# Recognition of adenosylcobinamide kinase by a minibinder

The target was bacterial adenosylcobinamide kinase.

Target sequence: MERKILITGGVKSGKSRFALEMARKLGEKTLFIATARPIDAEIREKIERHKKERGKEFITIEEPIKLAEALKEATHLTAVIDCITLWLSNLFFELPDDQREKEIKDFIETAREFKGYIITVSNEVGWGIIPENRLSRLYQEELGMVNQKIASICNEVYLLVSGIPLRLK

Starting binder: SDEKFLRYLLKYAQKAWGWGDEFSPSVRERVREELEELKEEKGEEVFNPDFTIEEAVDTVEYLFNLLFGN

Here is the predicted structure of the unmutated complex.
Amino acid sequence: MERKILITGGVKSGKSRFALEMARKLGEKTLFIATARPIDAEIREKIERHKKERGKEFITIEEPIKLAEALKEATHLTAVIDCITLWLSNLFFELPDDQREKEIKDFIETAREFKGYIITVSNEVGWGIIPENRLSRLYQEELGMVNQKIASICNEVYLLVSGIPLRLK
Amino acid sequence: SDEKFLRYLLKYAQKAWGWGDEFSPSVRERVREELEELKEEKGEEVFNPDFTIEEAVDTVEYLFNLLFGN
């Protein structure tokens, strides 16, 4: 009944499209948790365009920070979270370290206990061929650790390579 | 500190997404202008002196593609 799924991969690997395809096959209505923060009018318009493009199968909420609370209040059997990468960026931008750590812990605990289907989208890091600087590395290290925590509670993990899903777990 | 500077770089990556779907030359130039302004206004307390403006711009581009290249 319950399934916890991580979809990860590189930049432009087709992760979000695959997540939506999977969600459409699982149920009639899906809660789509969008983690983009509408910090200006241009970004607001992009968020609304993406919402319209997803279609009526998805009920969109915007939650850039409190993913655990969004899941606790969910009334749907299927949730898509797009994406963990941007969510972690928001946590770095908005919260002190201890509050960021708490939000991450709370999300993992809530997701572990969720009785429906969860599809999370994230990025794979550390496999790039482009040299990284110290600041990029700080961000990547935390994302890598968060991805490991999410994968540990998931039943299924997919790696997207050039639009092709490879199941890892 | 590195973390303060990273927070601004992430902020500019998000703002850049509002300016275009891709990190085009015009988006890059606007990011450069914002980083030059940050350096002038906040100095070395925020703008890490180990970074040139161009290195900071390159970091914003990397973060932009990571955040929005789904």

All structures and effects on binding described here were computed, not measured.

## The first and third helices

The first variant was R7→K/K15→L/L63→F. Binder R7 had hydrogen-bonded to the backbone of target F92 and L95 and paired with D97, while lying near the like-charged R100. Binder K15 and L63 had only grazed target I39 and Y139, respectively. Predicted affinity was higher, and this variant became the baseline. K7 now rested on target F92, L15 on I39 and F63 on Y139. Better nonpolar packing probably outweighed the lost polar bonds, though no single mutation could be credited.

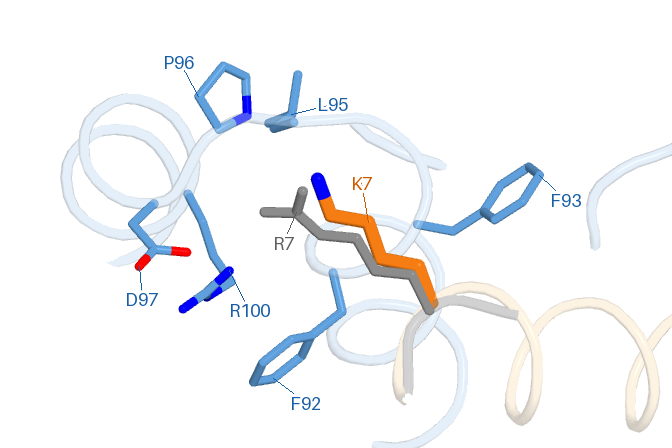
R7→K near target F92, D97 and R100, with the old side chain gray, the new one orange and target residues blue. Dashes in these pictures mark polar contacts in a single prediction; a bond that most other predictions lack is treated as absent in the text.

In E3→T/W17→I/L66→M, binder E3 had sat near target D97, W17 had lain against A36, I43, K46 and H50, and L66 against T85, N123 and Y139. Predicted affinity fell. T3 removed a pairing of like charges and M66 kept the leucine's partners, but I17 retained only a backbone hydrogen bond to target K46. Loss of the broad indole surface was the likeliest cost.

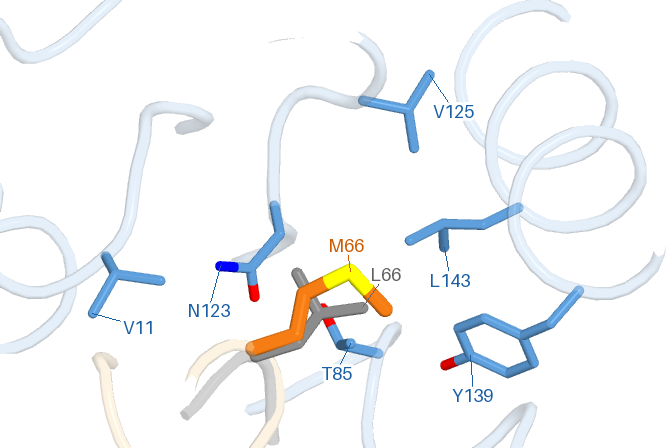
L66→M among target T85, N123, V125 and Y139.

G18→Y/D21→I/L66→D changed a glycine at the edge of target E42 and I43, an aspartate paired with K46 and R49, and the same leucine. Predicted affinity was far lower. The complex could not be modelled with confidence, so no new contacts could be read. Crowding at binder position 18, lost salt bridges at 21 and a buried charge at 66 were all possible causes.

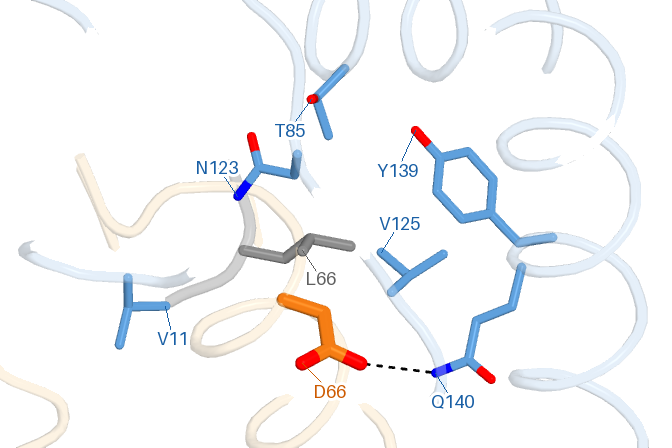
L66→D beside target T85, N123 and Y139.

Before D2→Q/K7→Y/N48→E, binder D2 had formed a salt bridge with target R134 and touched L135, K7 had met F92, and N48 had brushed R134. Predicted affinity was essentially unchanged, and the baseline stood. Q2 hydrogen-bonded to target R134, E48 took over the salt bridge, and Y7 leaned on F93. These exchanges may simply have balanced.

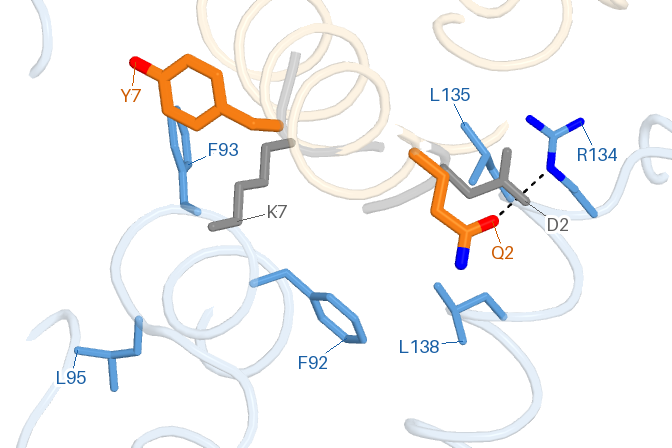
D2→Q and K7→Y with target F92, F93, R134 and L135.

## The third helix and the loops

L66→A/L67→M replaced neighboring leucines, the first against target T85, N123 and Y139, the second against T85, L86 and S89. Predicted affinity rose, and both mutations were carried forward. A66 made only glancing contact and M67 packed on target L86 alone, but binder Y62 now reached target V125, and binder N70 reached C83. Less bulk at position 66 may have let the surrounding residues settle closer.

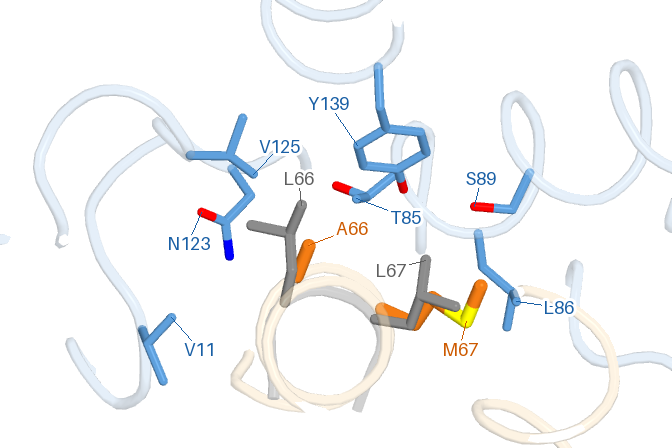
L66→A and L67→M facing target T85, L86, V125 and Y139.

The sites of D21→Y/N48→W/Y62→H were the aspartate paired with target K46 and R49, the asparagine near R134, and the tyrosine spanning V125, I130, P131 and S136. This variant had lower predicted affinity. Y21 still touched target K46 and R49 but lacked a complementary charge, W48 found no stable partner, and H62 reached only I130 and P131. Both the lost charge and the smaller ring could have contributed.

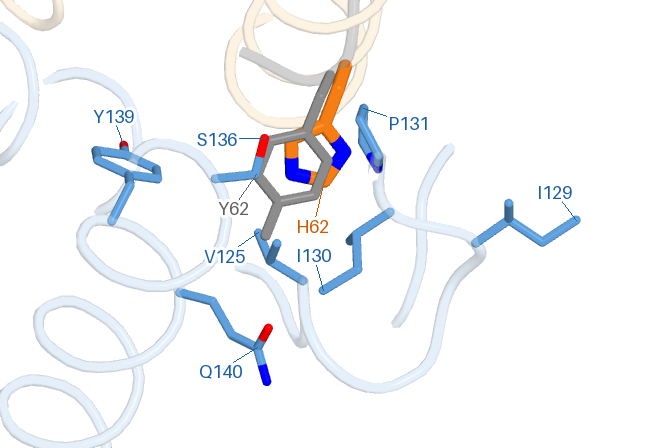
Y62→H near target V125, I130, P131 and S136.

N48→L/A66→S/G69→Q altered residues with little side-chain contact. Binder N48 had skimmed target R134, A66 had skimmed T85, N123, V125 and Y139, and G69 had bonded to K12 backbone to backbone. Predicted affinity was higher, making this the new baseline. S66 packed against target V125 and hydrogen-bonded to Y139. Q69 kept the backbone bond and added packing on target V11 and K12, while L48 remained peripheral. Serine seemed to supply a useful hydroxyl without much bulk, although glutamine may have shared in the gain.

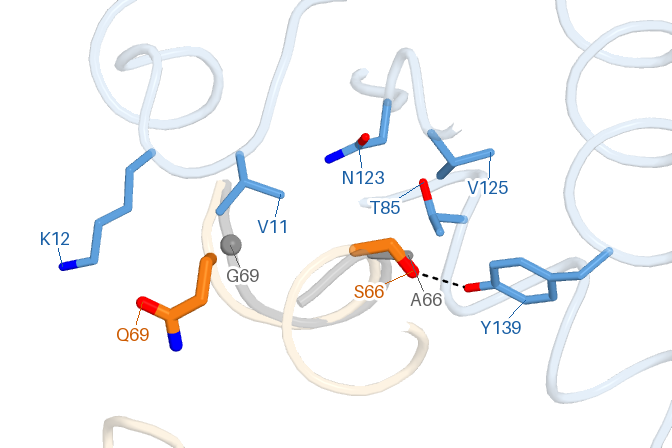
A66→S and G69→Q with target V11, K12, V125 and Y139.

## Around target R134 and L135

In D2→I/L15→F/L48→D, binder D2 had paired with target R134 and packed on it and L135, L15 had covered I39, and L48 had barely met R134. Predicted affinity dropped sharply. I2 kept the packing without the charge, and F15 extended to target D40. D48 paired with target R134, but binder D50 ceased to do so. The new acid apparently could not replace the original arrangement, though the bulkier F15 may also have mattered.

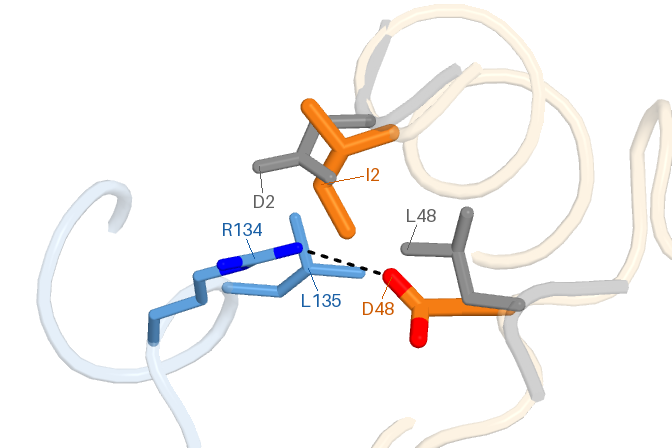
D2→I and L48→D beside target R134 and L135.

F51→I/F63→L/M67→L exchanged the binder residues lying on target N133 and L135, on Y139, and on L86, respectively. The result was a much lower predicted affinity. I51 scarcely reached target N133, whereas L63 still met Y139 and L67 spread over T85, L86 and S89. Binder L6 also shifted from target F92 and L135 to L138 and Y139. Removing the aromatic rings may have disturbed how the helices sat together on the target.

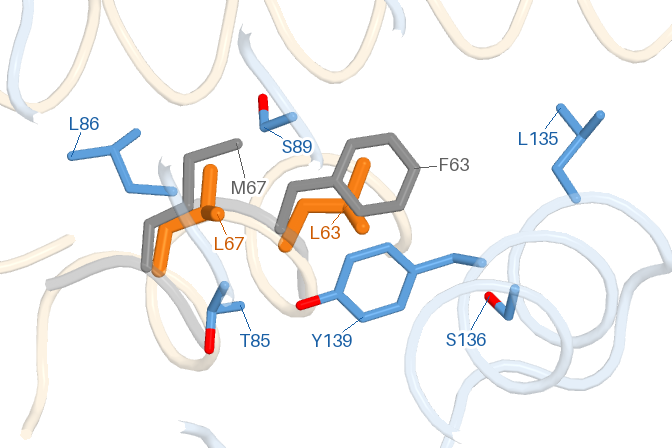
F63→L and M67→L with target T85, L86, S89 and Y139.

## The surface by target V125 and Y139

K7→R/S66→L restored starting residues where binder K7 had come to rest on target F93 and S66 had engaged V125 and Y139. Predicted affinity was lower. R7 hydrogen-bonded to the backbone of target F92, and L66 packed on N123 and Y139. The serine's hydrogen bond was gone, and binder Y62 lost its packing on target V125 and Y139 along with a hydrogen bond to the V125 backbone. Leucine appeared to displace the neighboring tyrosine.

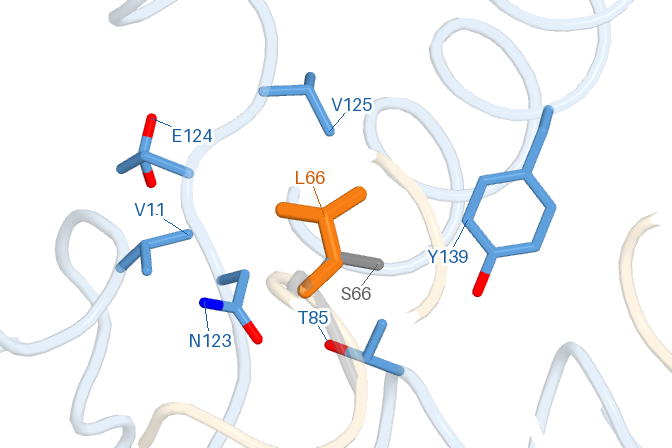
S66→L among target N123, V125 and Y139.

F63→L/S66→L changed the phenylalanine that packed on target Y139 together with the serine bonded to it. Predicted affinity declined. Both leucines touched target Y139, yet binder Y62 gave up the same contacts as before. This recurrence pointed to position 66 and left the separate effect of L63 uncertain.

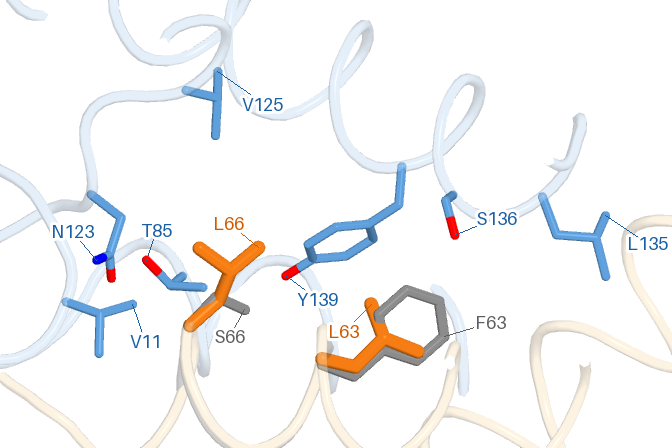
F63→L and S66→L near target V125, S136 and Y139.

L48→P/S66→L/Q69→K combined that serine replacement with changes at the leucine bordering target R134 and the glutamine on V11 and K12. Predicted affinity again fell below the baseline. P48 stayed marginal and K69 preserved the glutamine's contacts, while binder Y62 once more let go of target V125 and Y139. L66 was the most plausible cause, although K69 also brought a positive charge beside target K12.

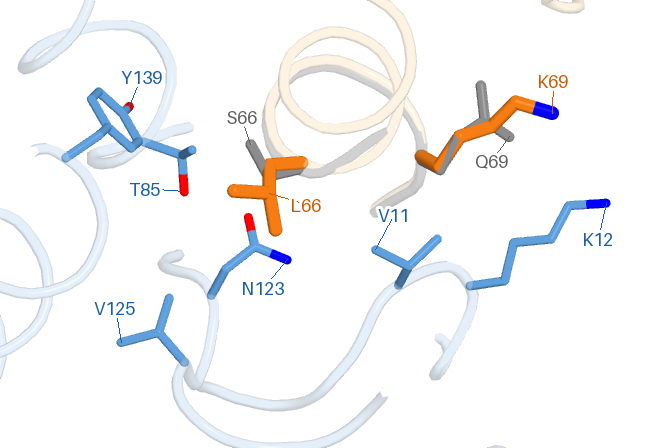
S66→L and Q69→K with target V11, K12, V125 and Y139.

S66→L/M67→D/Q69→G involved the same serine and glutamine, plus the methionine on target L86. Lower predicted affinity followed. D67 still touched target L86 and hydrogen-bonded to S89, while G69 kept only the backbone bond to K12. Binder Y62 lost target V125 and Y139, as in every return to L66. Its persistence across different companion mutations supported the inference that leucine was too large here.

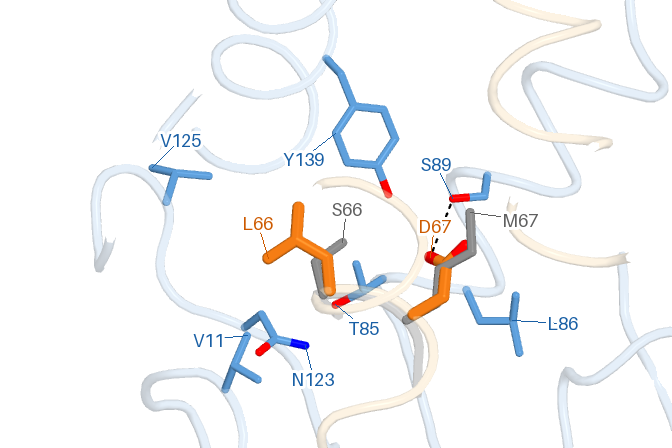
S66→L and M67→D facing target L86, S89, V125 and Y139.

## The patch at target K46 and the central contacts

Before L10→G/W17→D/S66→N, binder L10 had packed on target S89 and Y139, W17 on A36, I43, K46 and H50, and S66 had bonded to Y139. Predicted affinity was far lower. G10 made almost no contact, D17 traded the indole's packing for a salt bridge to target K46, and N66 touched V125 without bonding to Y139. An exposed ion pair was probably poor compensation for so much nonpolar surface, and glycine may also have loosened the helix.

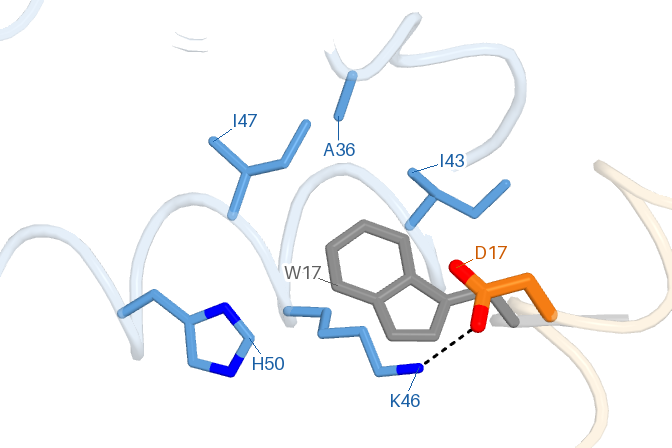
W17→D with target A36, I43, K46 and H50.

G20→S/F68→M replaced a loop glycine whose backbone bonded to target K46 and a phenylalanine lying on L86. Predicted affinity decreased. Both contacts survived, so the cause was not evident at the mutated sites. Elsewhere, binder Y62 and S66 lost their hold on target Y139, and binder Q14 left target I39, suggesting a small shift in fit.

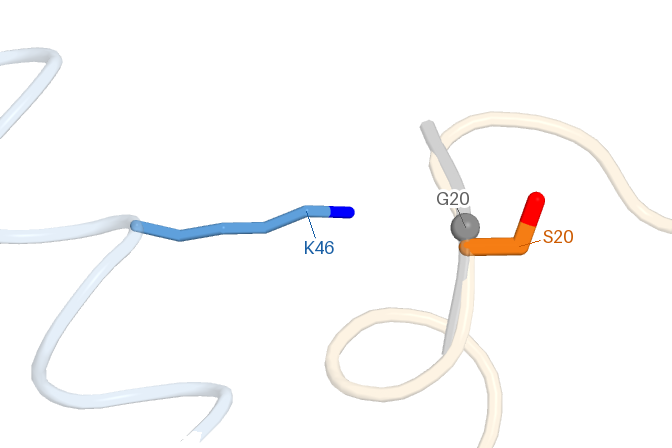
G20→S next to target K46.

In F51→H/Y62→F/S66→E, binder F51 had covered target N133 and L135, while the hydroxyl-bearing Y62 and S66 had bonded to the V125 backbone and to Y139, respectively. Predicted affinity fell steeply. H51 barely reached its partners. F62 kept most of the tyrosine's packing but lost the hydrogen bond, and E66 bonded to target N123 instead of Y139. Weaker packing, missing hydroxyls and a charge in a confined space could each have played a part.

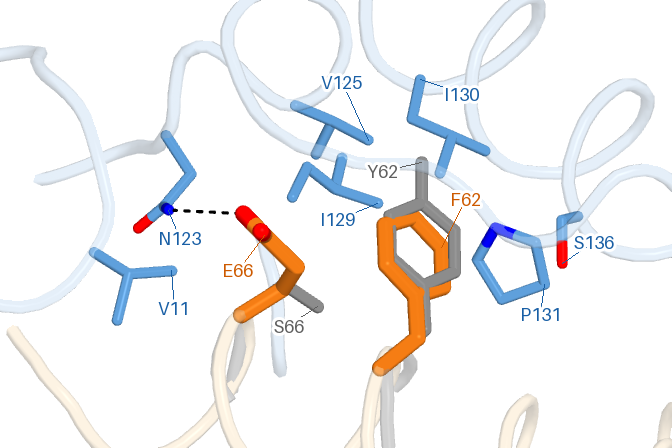
Y62→F and S66→E among target N123, V125, I130 and P131.

K7→M/E22→A/M67→R changed the binder residues that had touched target F93, paired with K12 and packed on L86, respectively. Predicted affinity was much lower. M7 stayed on target F93, but A22 had no lasting contact, and R67 turned to T85 and S89. Binder Q14 lost target L86 and its hydrogen bond to N90, and binder Y62 lost its bond to V125. The missing salt bridge and a disruptive arginine were both plausible explanations.

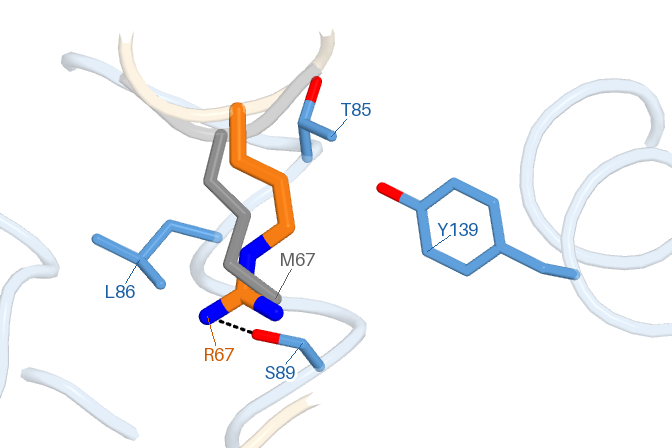
M67→R beside target T85, L86 and S89.

## The complete interface

The best design was the baseline established by N48→L/A66→S/G69→Q. Relative to the start it carried R7→K/K15→L/N48→L/L63→F/L66→S/L67→M/G69→Q. Its predicted affinity was far higher, and its interface was modelled with confidence.

Final binder: SDEKFLKYLLKYAQLAWGWGDEFSPSVRERVREELEELKEEKGEEVFLPDFTIEEAVDTVEYFFNSMFQN

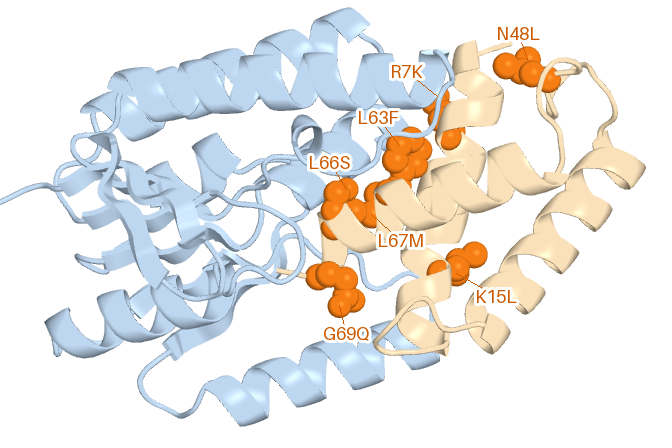
The whole final complex, with the target pale blue, the binder pale orange and side chains that differ from the start as orange spheres.

The predictions favored large nonpolar side chains spread across the binder: W17 on target A36, I43, K46 and H50, F51 on L135, and L10 and F63 on Y139. Binder L15 suited target I39, and binder M67 and F68 suited target L86. Acids were favored opposite the target's basic residues, with binder D2 and D50 at R134, D21 at K46 and E22 at K12. Binder Q69 added packing by target V11 and K12.

The clearest preference was for a small residue at binder position 66. Serine bonded to target Y139 and seemed to leave room for binder Y62 to pack against target V125 and bond to its backbone. Because mutations came in groups, the other preferences were less certain. Overall, the predictions argued against bulk at 66, charge at 66 or 67, removal of the paired acids without replacement, and smaller side chains at 17, 51 or 62.